# Antibody recognition of a DUF424 domain-containing protein

The antibody Fv in this study covered a surface of a DUF424 domain-containing protein built largely from strands. Aliphatic and aromatic side chains lay beside a pair of helical phenylalanines, with an acidic stretch running from one strand into a loop.

Target sequence: MVSSKREGKLYLKVMEVDDGTGIKTVIAICDAELLGKTFREGDKVLAINEEFFKGDLVDTDEVMPYLERAYTALIVGERAVSLALELGLIHPDAIFKISGIPYAQIVRM

Starting antibody: VH: QVQLVQSGAEVKKPGASVKVSCKAFGYTFTFFIMHWVRQAPGQGLEWVGWINPVLVVTNYAQKFQGRVTMTRDTSISTAYMELSRLRSDDTAVYYCARSLGFSVPGAIWGQGTMVTVSS VL: DIQMTQSPSSVSASVGDRVTIACRASESIGKNLNWYQQRPGKAPQLLIYAASKLQSGVPSRFSGSGSGTDFTLTINSLQPEDFATYYCQQYSGIPSTFGGGTKLEIK

In silico complex, binder last:
């Protein structure tokens, strides 16, 4: 039984960005409990700010179609990164960590 | 129309700090990595580091750790590189360079900022 | 750190020649390699990314090849505006590193 409305969930935000050649769809995904947090490791900072990451609160299976279609994705957290790995959308060597928090970026050029 | 415009040349004494700016035009600033690369007079290119302006994640070459800070102001689409405790061998042209997507560096370059460190 | 070794350090060639420039990585970098042209007093410009992909607006006489540790930039039918210094860059590892450069002089 989920003990909080955020347990096991992700935030999914869909955006349109101009890369200089046209408008592209970009998504930001983070594990729900990470929203608004900042992690530091020496001089490195990982900030999961609400302006860019607070979207719809969704289950992991609801994110799959968006991950598969996005021009690029910013993915933060163990659940979000594990999903992208399972879908074959990122290589394990492309995952970075700050204070034990994994993150990755997907680019479909 | 896509371009990066950097702040003007700086002359500094050893021990001082310098902060170079890089203003972005013609694209969505927060979704591309900004790299910083320097070139000492008559020398090759040297990577300093990058910033992901959305995540506020930075990565610096080890030789600059503790002396360099990369920041940004998304409201004016501007990236910054600050280098402290300057010494004469920091004399170089400093470039900002935007990524292609999130993984390929060096797609678009600023015009460069000469930083001269002399006593 | 991944060391990038460029050769030759300089080359003189005539207009119309075919010129090749080599870049070798100290460990495998896959296809994570860019080529740049830098004219005197100017910022570098991207020519080739991902080892072999031509950047928009770059003339088709430029091409790149290679994977792993050995890479080449080829200029077919050298033009007077190709007088410049050329750099390779790897972005597989941190720190990203550049080759030492190849200065191309037109006879």
């Amino acid at each position: 039984m989920v003990s909080s409305k955020r347990e096991g969930k992700l935030y999914l935000k869909v955006m349109e960005v101009d890369d200089g050649t046209g408008i592209k769809t970009v998504i930001a995904i983070c594990d729900a409990e990470l929203l608004g947090k900042t992690f530091r490791e020496g001089d490195k900072v990982l900030a999961i700010n609400e302006e860019f990451f607070k979207g719809d609160l969704v289950d992991t299976d609801e994110v799959m179609p968006y991950l598969e279609r996005a021009y690029t994705a910013l993915i933060v957290g163990e659940r979000a990164v594990s999903l992208a790995l399972e879908l074959g959308l990122i290589h394990p060597d492309a995952i970075f960590k700050i204070s034990g928090i994994p993150y990755a970026q997907i680019v479909r050029m | 129309q896509v371009q990066l415009v950097q702040s003007g040349a700086e002359v500094k004494k050893p021990g001082a700090s310098v902060k170079v700016s890089c203003k972005a035009f013609g694209y969505t600033f927060t979704f591309f990595i900004m790299h910083w690369v320097r070139q000492a007079p008559g020398q090759g290119l040297e990577w300093v580091g990058w910033i992901n302006p959305v995540l506020v994640v930075t990565n610096y070459a080890q030789k600059f750790q503790g002396r360099v800070t990369m920041t940004r102001d998304t409201s004016i689409s501007t990236a910054y590189m600050e280098l402290s405790r300057l010494r004469s061998d920091d004399t170089a042209v400093y470039y900002c360079a935007r990524s292609l997507g999130f993984s390929v560096p060096g797609a678009i370059w600023g015009q460069g900022t000469m930083v001269t460190v002399s006593s | 750190d991944i060391q990038m070794t460029q050769s030759p350090s300089s080359v003189s060639a005539s207009v119309g020649d075919r010129v090749t420039i080599a870049c070798r990585a100290s460990e495998s970098i896959g296809k994570n390699l860019n080529w740049y042209q830098q004219r005197p007093g100017k910022a570098p410009q991207l020519l080739i990314y991902a080892a072999s992909k031509l950047q928009s607006g770059v003339p088709s006489r430029f091409s790149g090849s290679g994977s792993g540790t050995d890479f080449t930039l080829t200029i077919n039918s050298l033009q007077p505006e190709d007088f410049a210094t050329y750099y390779c860059q790897q972005y597989s590892g941190i720190p990203s590193t550049f080759g030492g450069g190849t200065k191309l002089e037109i006879k």

Residues are numbered sequentially along each chain. Initially, the heavy-chain loop CDR-H1 lay against target M15, V17, D18 and D19, CDR-H2 covered target L46, A47, F52 and F53, and CDR-H3 reached target Q105 and V107. All structures and outcomes here are a model's predictions, plausible but untested by experiment. Each candidate was made from, and compared with, the current lead, the best design up to that point.

## Heavy-chain P53L

With heavy-chain P53L, computed binding went up sharply. Neither proline nor leucine made steady contact with the target, and heavy-chain F31 lost its contact with target L74, so the contacts did not explain the gain. Releasing proline's backbone constraint may have helped CDR-H2 settle. This candidate became the current lead.

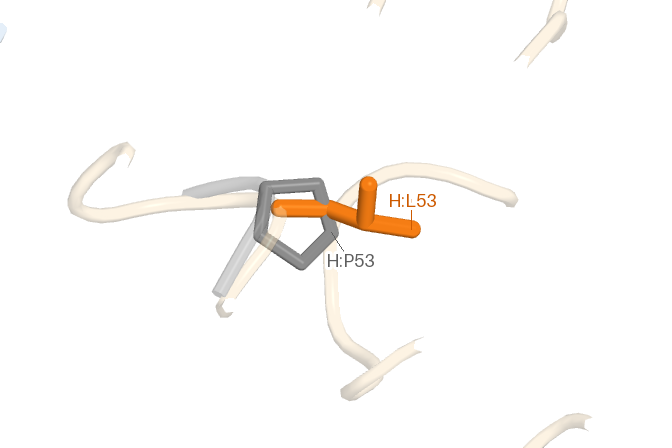
Heavy-chain P53L, with the old side chain gray and the new one orange; target residues, blue in other close-ups, are too distant to appear. Each close-up shows one of several predicted models, with close polar atoms joined by dashes; the description keeps to bonds found in a majority of the models.

## Heavy-chain G26N/T28N/F31V/V56I

Heavy-chain G26N/T28N/F31V/V56I was predicted to be severely damaging, and the antibody could not be placed reliably. In the current lead, heavy-chain T28 hydrogen-bonded to the backbone of target D18, while heavy-chain F31 covered target M15, V17, V26 and F52. Valine may have been too small for that hydrophobic patch, although its effect was not isolated.

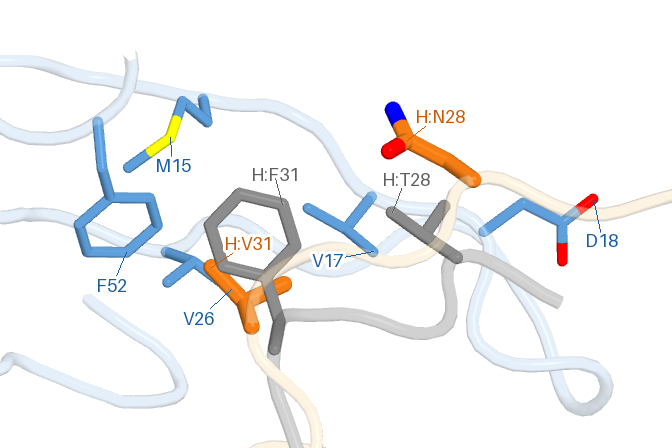
Heavy-chain F31V and T28N with target M15, V17, D18, V26 and F52.

## Heavy-chain Y27F/F31Y/V54N/V56L

Heavy-chain Y27F/F31Y/V54N/V56L underperformed in silico. Heavy-chain Y31 kept most of the phenylalanine's contacts, but F27 no longer rested on target D19. Heavy-chain N54 exchanged nonpolar contact with target L74 for a backbone hydrogen bond to target N49. The antibody shifted and lost the backbone pairing between heavy-chain T28 and target D18, which new contacts apparently failed to offset.

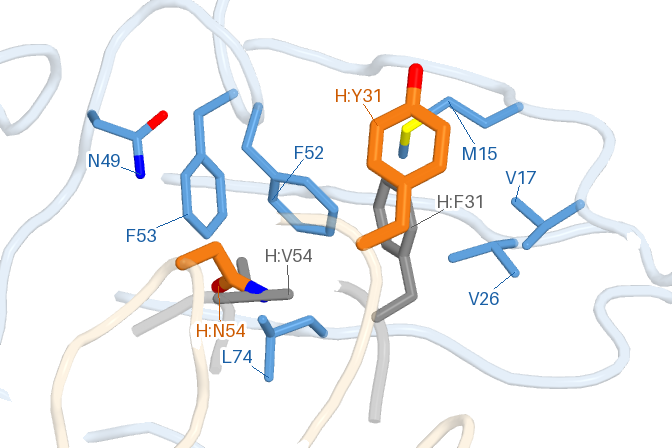
Heavy-chain F31Y and V54N with target M15, V17, N49, F52 and L74.

## Heavy-chain R98H

Computed binding went down steeply with heavy-chain R98H alone. Arginine had hydrogen-bonded to the backbone of target D19, whereas histidine only grazed that residue. Heavy-chain Y27 also lost its packing there, and heavy-chain T28 lost a hydrogen bond to target D18. Arginine's long reach and positive charge probably helped secure this acidic stretch.

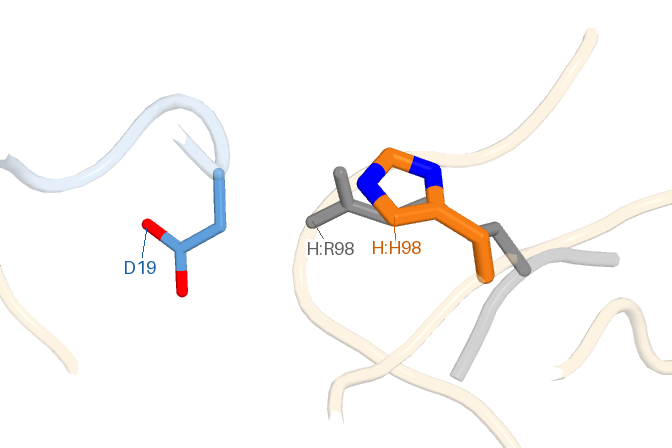
Heavy-chain R98H beside target D19.

## Heavy-chain V56I/G101Y/F102H

The candidate carrying heavy-chain V56I/G101Y/F102H underperformed in silico. Heavy-chain Y101 added a hydrogen bond to target Y71 and packing against target V107. However, heavy-chain H102 met target F96 in place of the V26, T72, L74 and Q105 surface that phenylalanine had covered. That loss may have outweighed the additions.

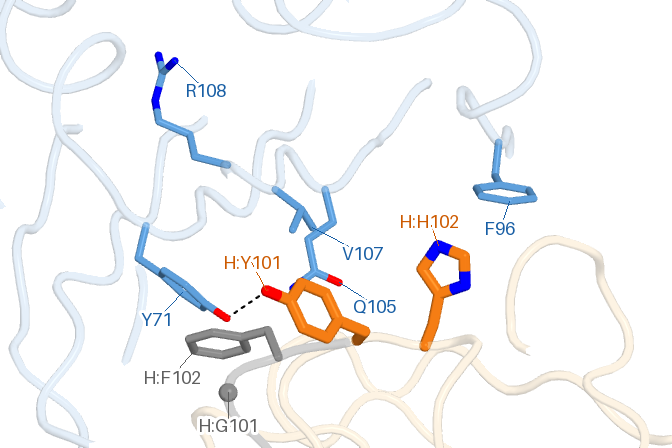
Heavy-chain F102H and G101Y near target Y71, F96, Q105 and V107, with the old binder overlaid on the new pose.

## Heavy-chain T28R

The single replacement heavy-chain T28R was predicted to be highly damaging, leaving no dependable model of the complex. Threonine had sat against target V17 and hydrogen-bonded to the backbone of target D18. Despite the attractive negative charge nearby, arginine was probably too bulky for such a close approach.

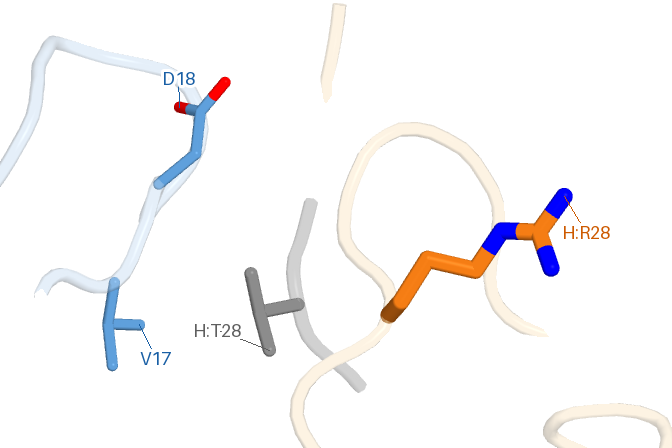
Heavy-chain T28R, overlaid on the earlier design's pose, with target V17 and D18.

## Heavy-chain G26S/L55V/L100F

Heavy-chain G26S/L55V/L100F greatly underperformed in silico, and its placement on the target was uncertain. Heavy-chain L55 had nestled among target L46, F53 and Y103, while heavy-chain G26 and L100 had made only glancing contacts. A shorter side chain in that hydrophobic patch or the loss of glycine's flexibility could have contributed, but the causes could not be separated.

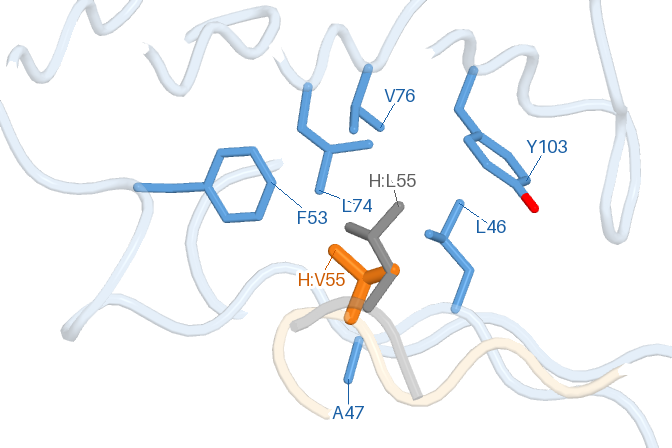
Heavy-chain L55V with target L46, A47, F53 and Y103.

## Heavy-chain T28D/V57T/F102P/V104Q

Heavy-chain T28D/V57T/F102P/V104Q was predicted to be advantageous. Heavy-chain D28 preserved the hydrogen bonds to target D18 and added packing against it. Heavy-chain T57, similar in shape to valine, kept the same partners. In CDR-H3, P102 met target F96 and Q105, Q104 reached target V107, and L100 gained a backbone hydrogen bond to target Q105. The gain may have come from reseating this loop while preserving the others. All four replacements were carried forward.

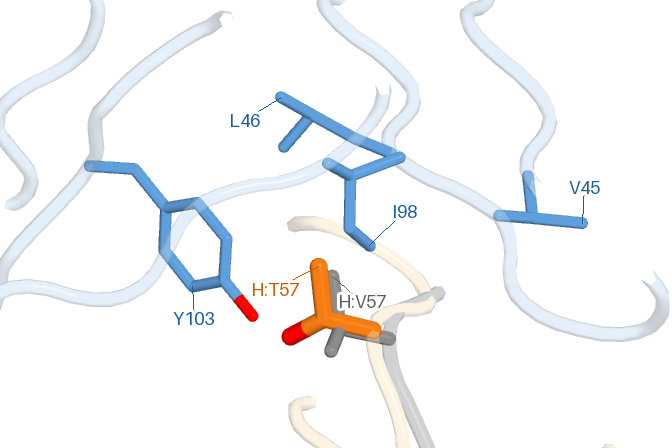
Heavy-chain V57T with target V45, L46, I98 and Y103.

## Heavy-chain V56L/G101N and light-chain I94L

Combining heavy-chain V56L/G101N with light-chain I94L sent computed binding down. Heavy-chain L56 still touched target A47 and heavy-chain N101 engaged target V107, but light-chain L94 lost isoleucine's contact with target F96. The antibody also shifted, separating heavy-chain Y27 and D28 from target D19 and V17, respectively. Looser CDR-H1 packing was a plausible cost.

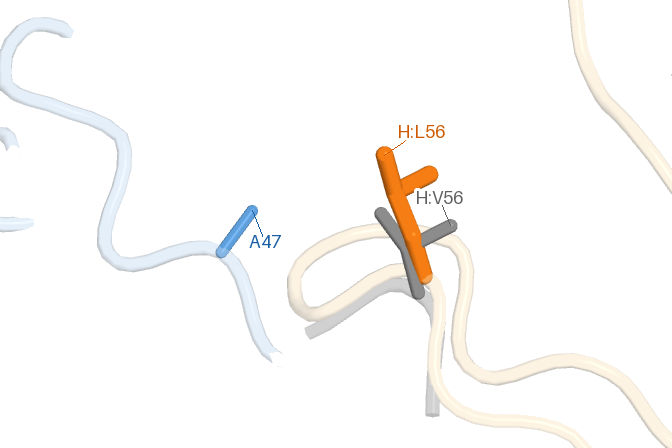
Heavy-chain V56L beside target A47.

## Heavy-chain T30V/V56L and light-chain G93Y

Heavy-chain T30V/V56L with light-chain G93Y outperformed the current lead in silico and replaced it. Heavy-chain V30 stayed against target F52, where exchanging a hydroxyl for a methyl group may have suited the aromatic ring. Heavy-chain L56 merely brushed target V45 and A47, and light-chain Y93 had no steady partner, so the contacts offered little further explanation.

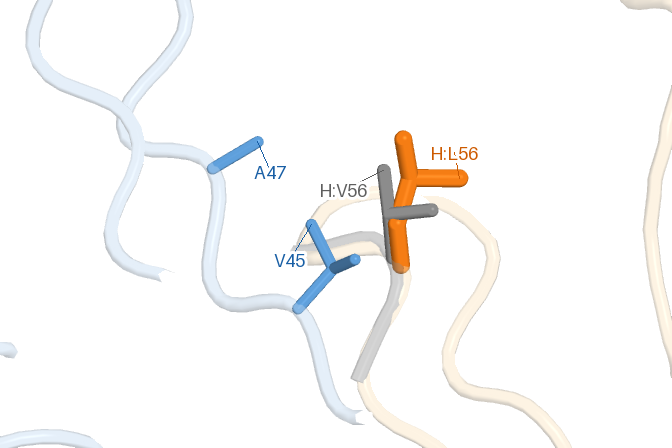
Heavy-chain V56L with target V45 and A47.

## Heavy-chain L55V/L100F and light-chain Y49W

Heavy-chain L55V/L100F with light-chain Y49W was predicted to be damaging. Heavy-chain V55 kept leucine's contacts, and light-chain W49, like tyrosine, lay against target M109. Heavy-chain F100 gained target D19 but left target V107, while heavy-chain D28 lost target V17. Poorer nonpolar packing was a possible cause, though much of the interface persisted.

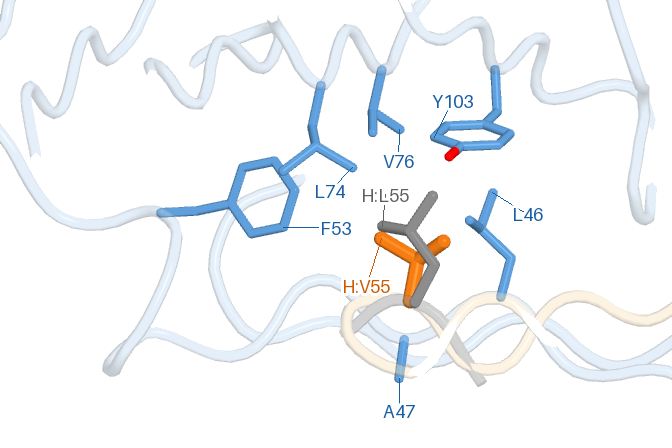
Heavy-chain L55V among target L46, A47, F53 and L74.

## Heavy-chain Y27F/V30A/L100I/G101E

Computed binding went down with heavy-chain Y27F/V30A/L100I/G101E. Heavy-chain F27 lost contact with target D19, and the small A30 scarcely reached target F52. Heavy-chain I100 picked up target D19 and K24, and heavy-chain E101 hydrogen-bonded to target Y71. These additions apparently could not compensate for a shift that broke the backbone pairing with target D18.

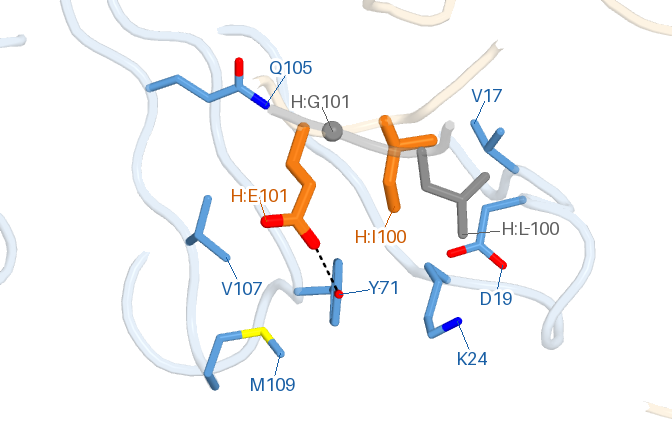
Heavy-chain L100I and G101E near target D19, K24, Y71 and V107, with the old binder overlaid on the new pose.

## Heavy-chain G26E/F31H/R98T

Heavy-chain G26E/F31H/R98T underperformed by a wide margin in silico. Heavy-chain H31 left the patch formed by target M15, V17 and F52, and heavy-chain T98 lost arginine's hydrogen bond to target D19. Heavy-chain E26 found no steady partner. The antibody shifted, probably because both the hydrophobic and the polar attachment had weakened.

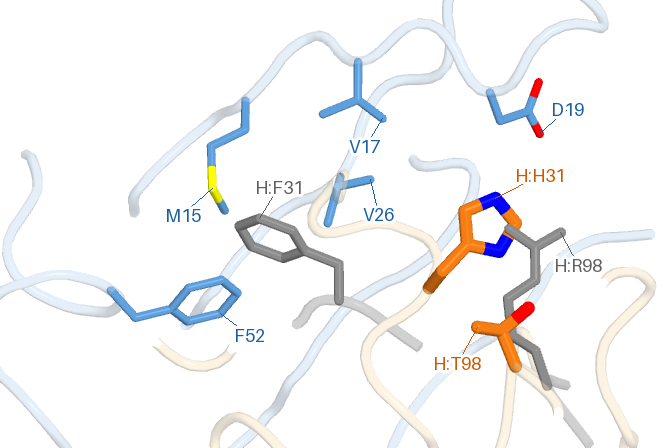
Heavy-chain F31H and R98T with target M15, V17, D19 and F52.

## Heavy-chain D28T/T57L/P102F/Q104H

Heavy-chain D28T/T57L/P102F/Q104H, which restored two starting residues, was predicted to be strongly damaging. Heavy-chain T28 kept the hydrogen bonds to target D18, and heavy-chain L57 and F102 both found packing partners. However, heavy-chain positions 100 and 104 lost target V107, and heavy-chain N52 and L100 lost hydrogen bonds to target Q105. The added bulk may have disturbed the fit along that strand.

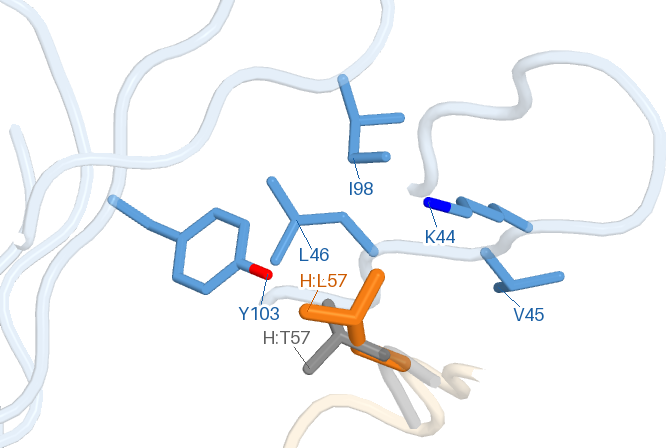
Heavy-chain T57L with target V45, L46, I98 and Y103.

## Heavy-chain F31D/L100I/Q104M

With heavy-chain F31D/L100I/Q104M, computed binding went far down. Heavy-chain D31 made none of phenylalanine's contacts, consistent with the cost of burying a charge against nonpolar side chains. Heavy-chain I100 and M104 both lay away from target V107, and the displaced antibody lost its backbone pairing with target D18.

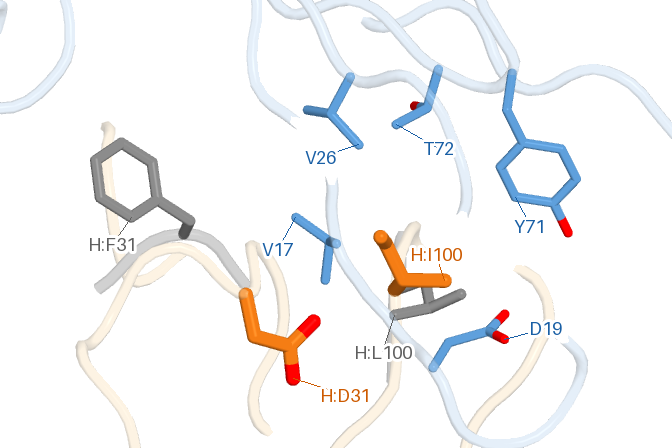
Heavy-chain L100I and F31D near target V17, D19, V26 and Y71, with the old binder overlaid on the new pose.

## Heavy-chain F31M/L55E/L100N

Heavy-chain F31M/L55E/L100N underperformed severely in silico, and no trustworthy bound arrangement emerged. The replaced residues had covered hydrophobic groups around target V17, L46 and V107, respectively. Removing an aromatic ring while turning two leucines into charged or polar residues probably weakened packing by all three heavy-chain loops.

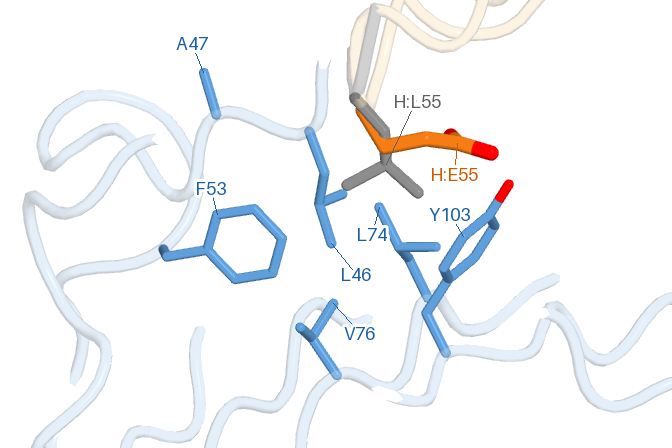
Heavy-chain L55E with target L46, A47, F53 and Y103.

## Heavy-chain I33V

Heavy-chain I33V was predicted to be tolerated, with essentially unchanged computed binding. Both side chains only skimmed target Q105, so the missing methyl group presumably contributed little. The current lead kept isoleucine.

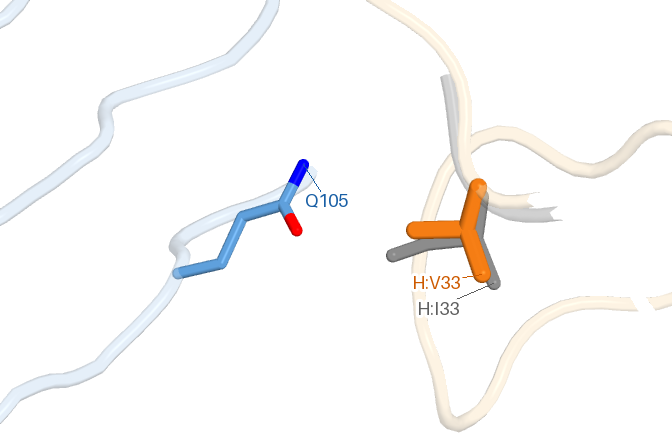
Heavy-chain I33V beside target Q105.

## Heavy-chain I33D/L100E and light-chain I94L

Heavy-chain I33D/L100E with light-chain I94L outperformed the current lead in silico, and all three replacements were kept. Heavy-chain E100 hydrogen-bonded to target Y71, but gave up leucine's packing and its backbone bond to target Q105, and sat near the like charge of target D19. Heavy-chain D33 remained peripheral, and light-chain L94 lost contact with target F96. The new hydrogen bond may have helped, but the contacts did not readily explain the gain.

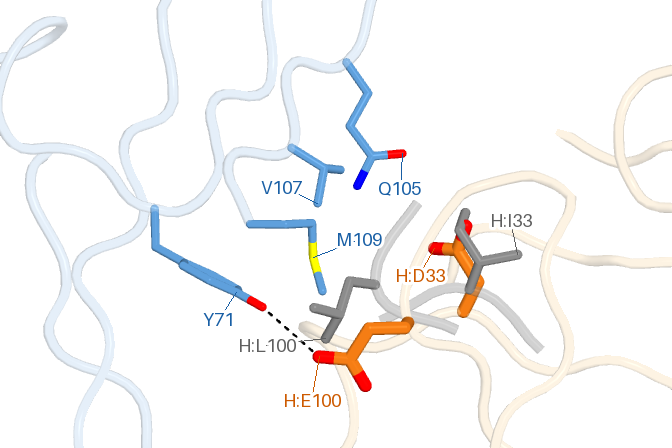
Heavy-chain L100E and I33D with target Y71, Q105, V107 and M109.

## The resulting antibody and the target's preferences

That last candidate was the best overall, far outperforming the starting antibody in silico with a confidently modelled interface. It carried heavy-chain T28D/T30V/I33D/P53L/V56L/V57T/L100E/F102P/V104Q and light-chain G93Y/I94L. Only heavy-chain P53L had its benefit isolated.

Final antibody: VH: QVQLVQSGAEVKKPGASVKVSCKAFGYDFVFFDMHWVRQAPGQGLEWVGWINLVLLTTNYAQKFQGRVTMTRDTSISTAYMELSRLRSDDTAVYYCARSEGPSQPGAIWGQGTMVTVSS VL: DIQMTQSPSSVSASVGDRVTIACRASESIGKNLNWYQQRPGKAPQLLIYAASKLQSGVPSRFSGSGSGTDFTLTINSLQPEDFATYYCQQYSYLPSTFGGGTKLEIK

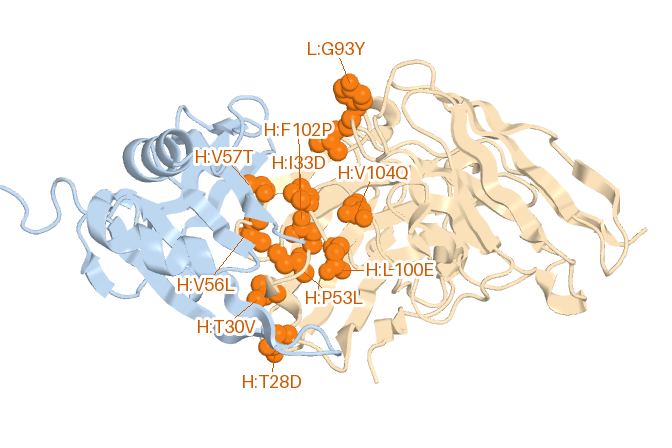
The final complex, with the target pale blue, the binder pale orange and side chains that differ from the start as orange spheres.

The predictions favored an interface carried by the heavy chain. Along the target's acidic stretch, they favored hydrogen bonds to the backbone: a compact aspartate or threonine at heavy-chain position 28 facing target D18, and arginine at heavy-chain position 98 reaching target D19, with heavy-chain Y27 alongside.

On the hydrophobic surface, they favored heavy-chain F31 over target M15, V17 and F52, valines at heavy-chain positions 30 and 54 beside target F52, and heavy-chain L55 against target L46 and F53, with its backbone paired to target A47. Leucine was preferred to proline at heavy-chain position 53, probably for loop shape, while heavy-chain position 100 accommodated either leucine or glutamate beside target Y71.

The clearest replacements to avoid were heavy-chain T28R and R98H, each predicted to be highly damaging alone. Every candidate altering heavy-chain F31 or L55 also underperformed, although always with other replacements present. The predictions therefore argued against smaller or more polar residues at those two positions, and against gaining contacts elsewhere at the expense of CDR-H1's fit along target V17, D18 and D19.